# Reading a minibinder's interface with a DUF1795 protein

The surface covered by this 63-residue minibinder spans several β-strands, an adjoining helix and nearby loops of a DUF1795 domain-containing protein from Yersiniaceae. The binder meets it with two helices and the loop between them.

Target sequence: MMDYRIQEATFPFPGEEWVDSSMNIIKHPETHTSLIVTRGKIPLTRTFKEELEFQWQQLAPLVEQLKSEPQQRVRLTQAPTVYAVETISQFIRAENTHYQRQLAIEHPDGKSMLILTYTAMQPFSVEEDQYWQQVKNTLTFTV

Starting binder: MSERERVRREFEEFMRRLRRIVNNDDDDDDDDDDDDLFSRLSPLLQNLMILFKDDYERVMREQ

Every structure and every change in binding described here is computed, and none is measured at the bench. Each trial makes one or more swaps in the binder and is compared with the parent, the best design up to that point.

## Trial 1: F11W + R17Y + L48K

What happens with two aromatic swaps in helix 1 and a lysine in helix 2? Computed binding goes down sharply. Binder Leu48 rests against the target's Leu59, Leu62, Val63 and Phe91. Lysine gains a hydrogen bond to target Gln100 but leaves Leu62 and Val63, and a charge probably suits this greasy patch poorly. Tyr17 moves a backbone hydrogen bond from target Pro61 to Gln58, while Trp11, like the phenylalanine before it, only grazes target Arg93. No swap is isolated.

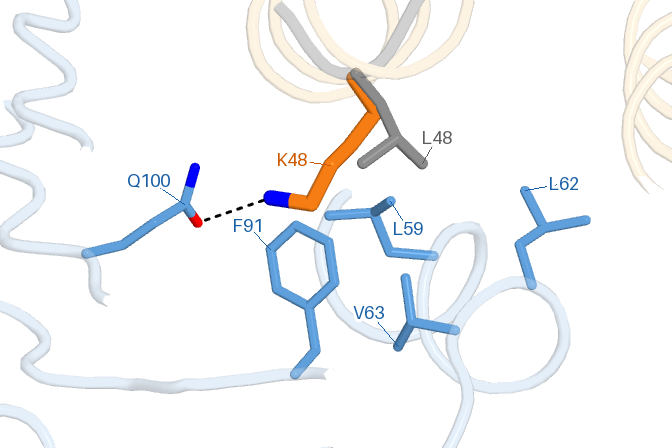
L48K with target Leu59, Leu62, Val63, Phe91 and Gln100, showing the old side chain in gray, the new in orange and the target in blue. Only one of the repeated predictions is pictured each time, with dashes for its possible hydrogen bonds; a bond that most other predictions lack is treated as absent in the text.

## Trial 2: L44I

Does moving a side-chain branch matter in helix 2? Predicted affinity is essentially unchanged. Both isomers touch the target's Gln55, Trp56, Leu59, Gln102 and Ile115, and the backbone hydrogen bond to Gln55 survives. The parent stays.

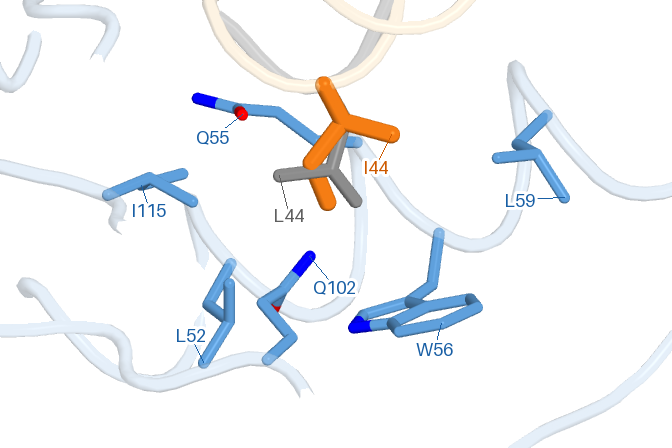
L44I with target Gln55, Trp56, Leu59, Gln102 and Ile115.

## Trial 3: V7L + P43Y + R58Q

How does the binder fare with Leu7 in helix 1 and Tyr43 and Gln58 in helix 2? It underperforms badly in silico, with no reliable placement on the target. In the parent, Pro43 nestles among target Thr38, Arg39, Gly40, Gln55, Met113 and Ile115, its backbone hydrogen-bonded to Thr38. Binder Val7 has no steady partner, and Arg58 merely lies near the like charge of target Lys27. Losing the proline is therefore the likeliest cause.

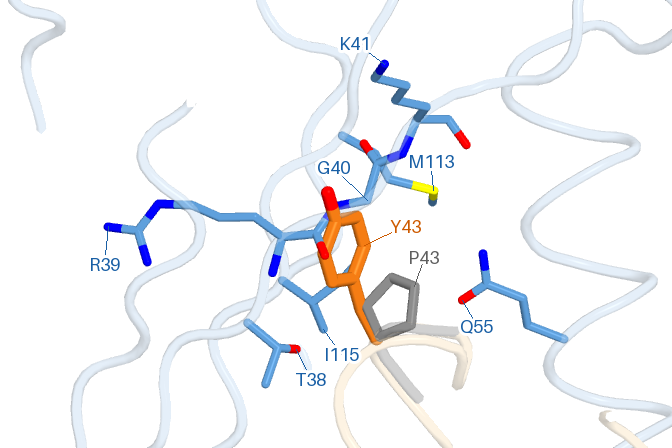
P43Y laid onto the parent's pose, with target Thr38, Arg39, Gly40, Gln55, Met113 and Ile115.

## Trial 4: R6Q

What does removing a positive charge from helix 1 do? Computed binding holds about level. Binder Arg6 forms a salt bridge with target Glu95, whereas glutamine finds no lasting partner. The bridge seems to be worth little, as is common for ion pairs open to water.

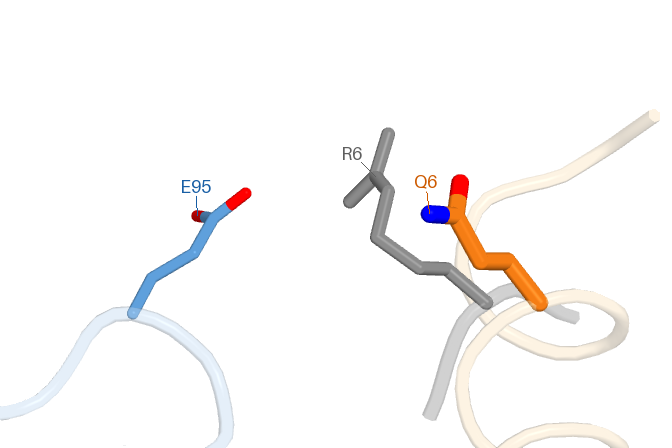
R6Q with target Glu95.

## Trial 5: M49L

Does leucine differ from methionine at this helix 2 position? The modelled interface is much the same. Neither side chain makes steady contact with the target, which fits the neutral result.

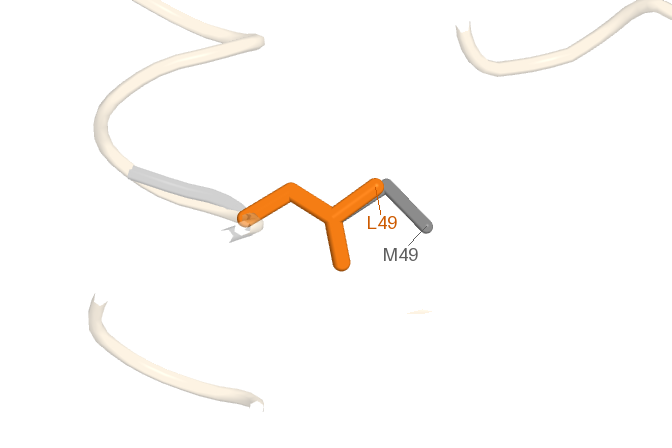
M49L, with no target residue close enough to draw.

## Trial 6: S42P + L45R + D55K

What follows from a proline in the loop and two positive charges in helix 2? Predicted binding is far weaker. Pro42 lacks serine's hydrogen bond to target Gln58. Arg45 touches the target's Gln58 and Leu62 where leucine covered Gln58 and Leu59, and Lys55 bonds to target Asn96 instead of His98. Binder Leu44 also loses target Leu59, so uncovering that hydrophobic residue may contribute, though the three effects cannot be separated.

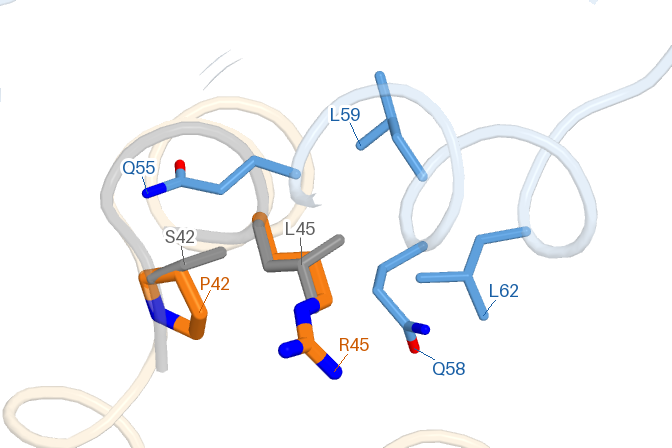
L45R and S42P with target Gln55, Gln58, Leu59 and Leu62.

## Trial 7: F52S

What if a large aromatic in helix 2 becomes small and polar? Predicted affinity increases, and this design becomes the parent. Binder Phe52 lies against target Phe91 and Arg93, while serine hydrogen-bonds to Arg93. In helix 1, Glu10 gains a salt bridge to the same arginine and Val7 reaches target Ala94, although binder Leu44 loses target Leu59. Removing the ring plausibly lets the arginine settle among polar partners.

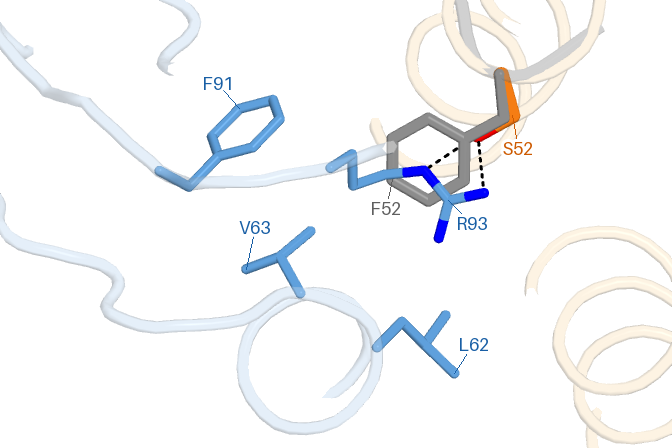
F52S with target Leu62, Val63, Phe91 and Arg93.

## Trial 8: R17F + L18A + D55N

How do two helix 1 swaps combine with a neutralized aspartate in helix 2? The modelled interface deteriorates markedly. Phe17 still touches target Leu62 but cannot donate arginine's hydrogen bond to the backbone of target Pro61. Ala18 gives up leucine's faint contact with Leu62, and Asn55 keeps target Ala94 but drops the bond to His98. Either lost hydrogen bond could matter.

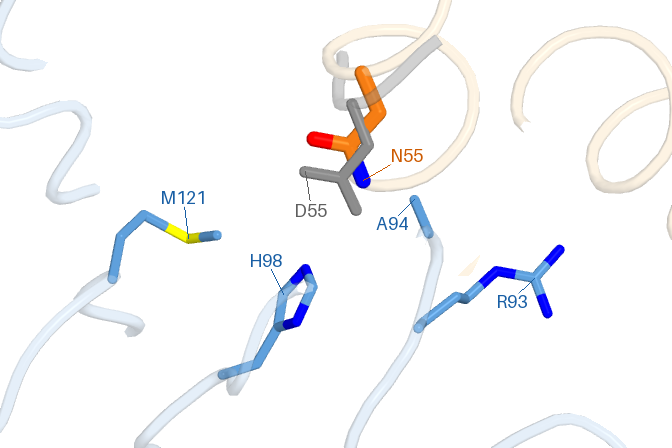
D55N with target Arg93, Ala94, His98 and Met121.

## Trial 9: I50V + L51E + R58W

What comes of these three swaps along helix 2? Computed binding goes down steeply. Val50 retains isoleucine's partners, target Met23, Ile25 and Ile36, and Trp58 touches target His32 as arginine does. The clearest change is at binder position 51, where leucine covers target Ile36 and Thr119. Glutamate hydrogen-bonds to target Gln100 and Thr119 but abandons Ile36, and those bonds may not repay the cost of stripping water from a charge.

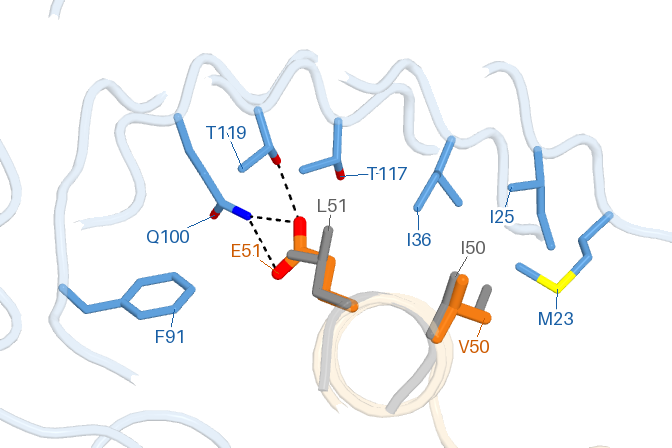
L51E and I50V with target Met23, Ile25, Ile36, Gln100 and Thr119.

## Trial 10: L44I

How does this helix 2 swap behave now that the parent carries Ser52? Predicted binding is weaker. Isoleucine trades the target's Leu52 and Ile115 for Leu59, while binder Val7 and Glu10 lose packing against target Ala94 and Arg93, respectively. The contacts do not settle which shift matters.

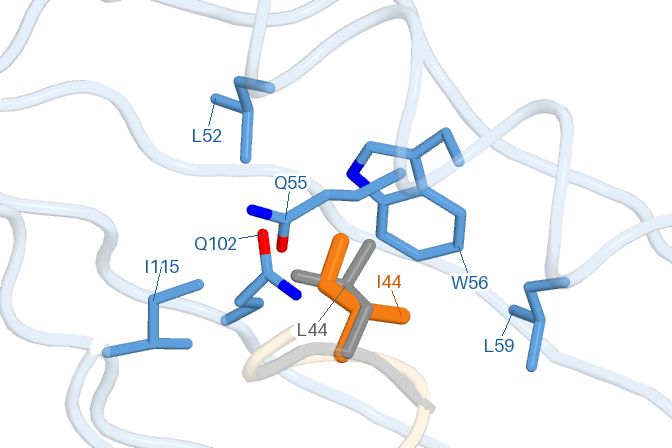
L44I with target Leu52, Gln55, Trp56, Leu59, Gln102 and Ile115.

## Trial 11: F14L + D35E + F38L

What happens when phenylalanines in helix 1 and the loop become leucines, and a loop aspartate becomes glutamate? The variant outperforms the parent in silico and replaces it. Leu14 keeps target Leu62 and Arg93, Leu38 keeps target Met23, and position 35 still has no steady partner. Binder Gln46 takes over from Ile50 in touching Met23. Smaller hydrophobic side chains may fit more comfortably, but such similar contacts neither explain the gain nor assign it to one swap.

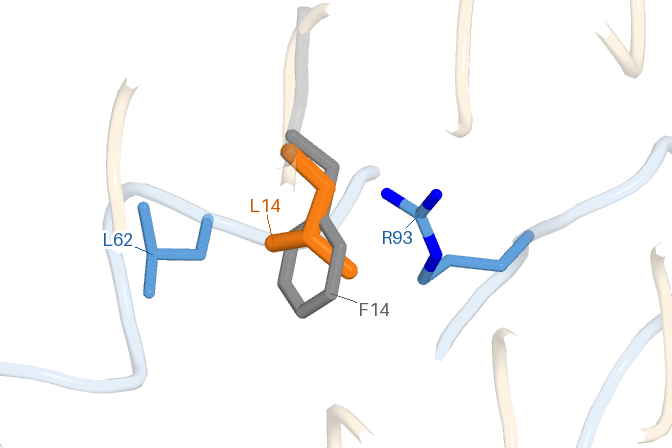
F14L with target Leu62 and Arg93.

## Trial 12: L14F + L45Q + L51Q

What is the effect of restoring Phe14 in helix 1 while adding two glutamines to helix 2? Predicted affinity decreases. Phe14 keeps target Arg93 but loses Leu62, and Gln45 only brushes the Gln58 and Leu59 that leucine covers on the target. Gln51 retains target Ile36 and adds hydrogen bonds to Ser34 and Thr119. Elsewhere, binder Glu10 loses its salt bridge and Ser42 its hydrogen bond. As in trial 9, new polar contacts at position 51 accompany an overall loss.

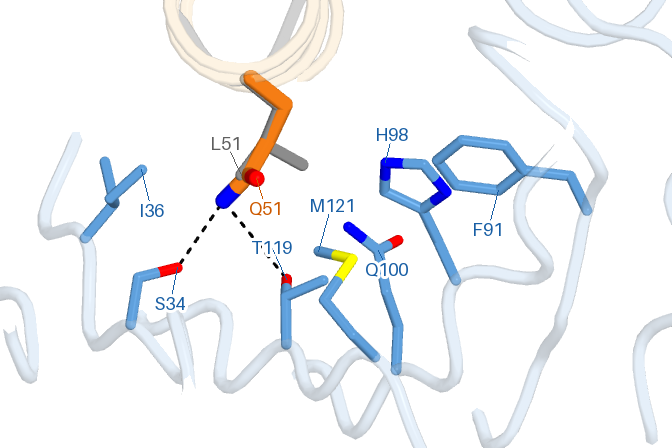
L51Q with target Ser34, Ile36, Gln100 and Thr119.

## Trial 13: L38F + P43F + E62R

How does the binder respond to phenylalanines in the loop and helix 2, plus a charge reversal near its C-terminus? Predicted binding is much weaker, and no dependable pose emerges. The starting design accommodates Phe38 against target Met23, and binder Glu62 has no steady contact. Suspicion again falls on replacing Pro43 in its close-fitting site.

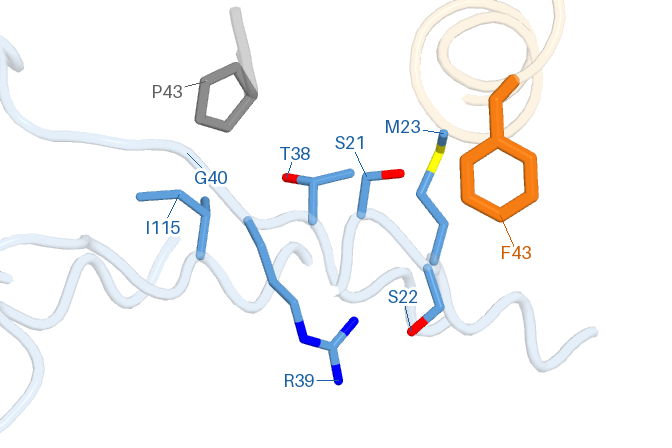
P43F laid onto the parent's pose, with target Met23, Thr38, Arg39, Gly40 and Ile115.

## Trial 14: S39M

Does a longer, hydrophobic side chain in the loop make a difference? Predicted affinity stays about where it is. Methionine reaches target Met23, whereas serine has no steady partner. Binder Leu38 and Gln46 already touch that residue, so the extra contact may be redundant, and Ser39 stays.

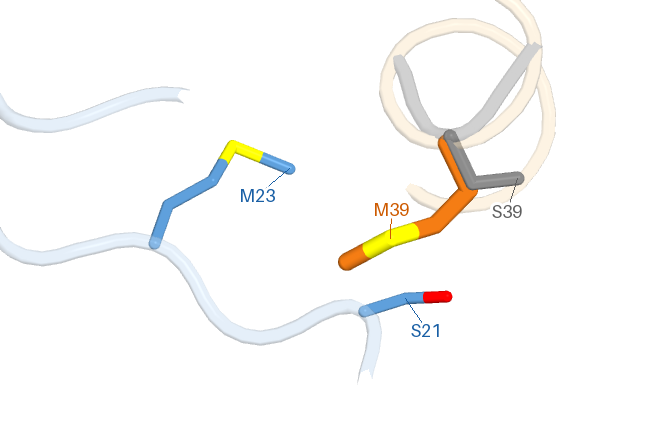
S39M with target Ser21 and Met23.

## Trial 15: E10M + L38Y + P43V

What results from Met10 in helix 1, Tyr38 in the loop and Val43 in helix 2? The modelled interface deteriorates severely, leaving the binder's position uncertain. Valine is close to proline in size but lacks its backbone-constraining ring. Methionine also cannot supply Glu10's salt bridge to target Arg93, and tyrosine alters the side chain facing target Met23, so several causes are possible.

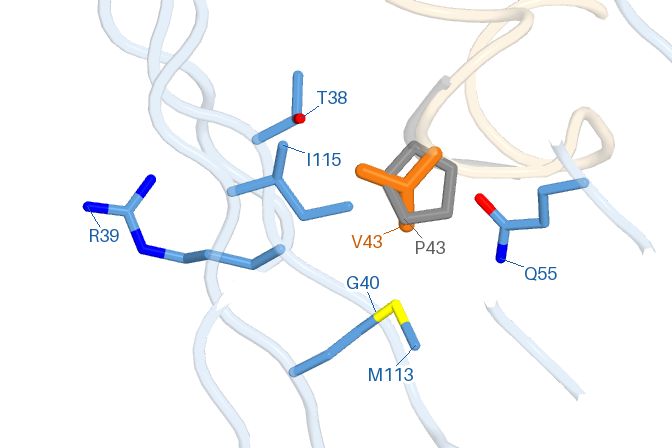
P43V with target Thr38, Arg39, Gly40, Gln55, Met113 and Ile115.

## Trial 16: L38V + P43S + L48F

What about valine in the loop, with serine and phenylalanine in helix 2? Computed binding goes down drastically, and the pose cannot be trusted. Serine is small, so if position 43 is responsible, crowding is not the whole story: proline's shape and its suitability for starting a helix may both count. Phe48 could also overfill the patch around target Leu59 and Phe91, while Val38 offers less reach toward target Met23.

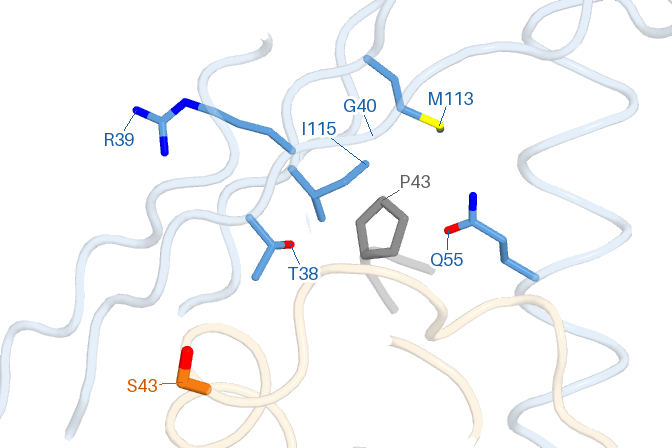
P43S laid onto the parent's pose, with target Thr38, Arg39, Gly40, Gln55, Met113 and Ile115.

## Trial 17: L44I

What does isoleucine do here in the parent carrying Leu14, Glu35 and Leu38? The two designs perform about equally in silico. Isoleucine keeps target Gln55 and Trp56, gains Leu59, and loses Leu52, Gln102 and Ile115. Since Leu52 and Ile115 are also lost in trial 10, that loss alone is unlikely to explain the earlier drop. Leu44 is retained.

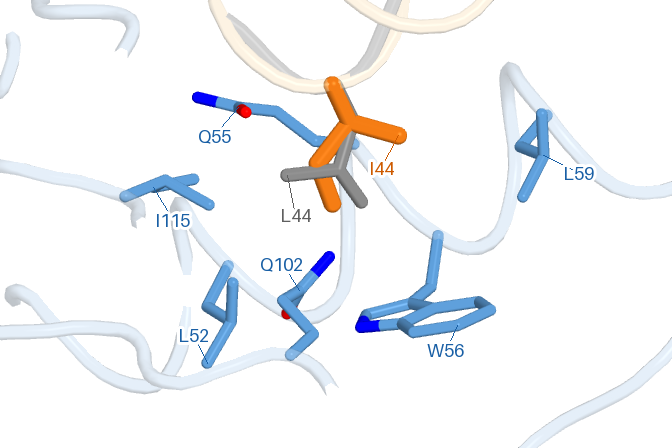
L44I with target Leu52, Gln55, Trp56, Leu59, Gln102 and Ile115.

## Trial 18: P43F + L45M + E62D

How does Phe43 fare alongside two conservative swaps in helix 2? Predicted affinity decreases greatly, with no credible pose. Methionine preserves the hydrophobic character of Leu45, which faces target Gln58 and Leu59, and binder position 62 has no steady contact in the parent. Such mild companions strengthen the case against replacing Pro43, though that swap is never tested alone.

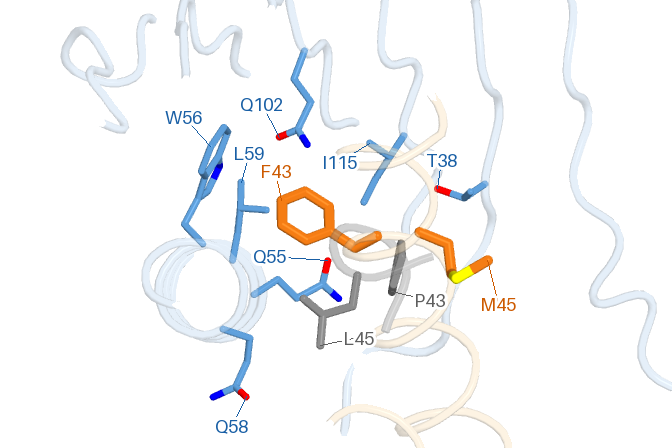
P43F and L45M with target Thr38, Gln55, Gln58, Leu59 and Ile115.

## What this target asks of a binder

The best design comes from trial 11 and carries F14L + D35E + F38L + F52S. Its modelled interface is confident, and its predicted binding is stronger than that of the start.

Final binder: MSERERVRREFEELMRRLRRIVNNDDDDDDDDDDEDLLSRLSPLLQNLMILSKDDYERVMREQ

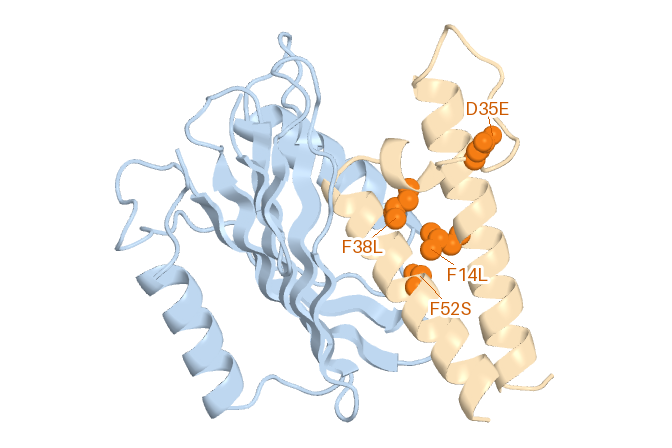
The final complex, with the target pale blue, the binder pale orange and side chains that differ from the start as orange spheres.

The predictions favor an interface carried by helix 2, beginning with Pro43 against the target's Thr38 to Gly40. Every variant lacking this proline loses a reliable pose. Leucines at binder positions 44, 45, 48 and 51 cover the target's helix and strands, including Trp56, Leu59, Phe91 and Ile36. Isoleucine at 44 brings no gain, and variants with polar or charged residues at 45, 48 or 51 all fare worse, although always with other swaps present.

Around that core, the predictions favor serine over phenylalanine at binder position 52, with Glu10 also engaging target Arg93. Leucines at 14 and 38 are favored as part of a combined change. The hydrogen bonds from binder Arg17, Ser42 and Asp55 appear worth keeping, while the single swaps at 6, 39 and 49 make little difference. The main things to avoid are replacing the proline and exchanging hydrophobic cover for extra hydrogen bonds.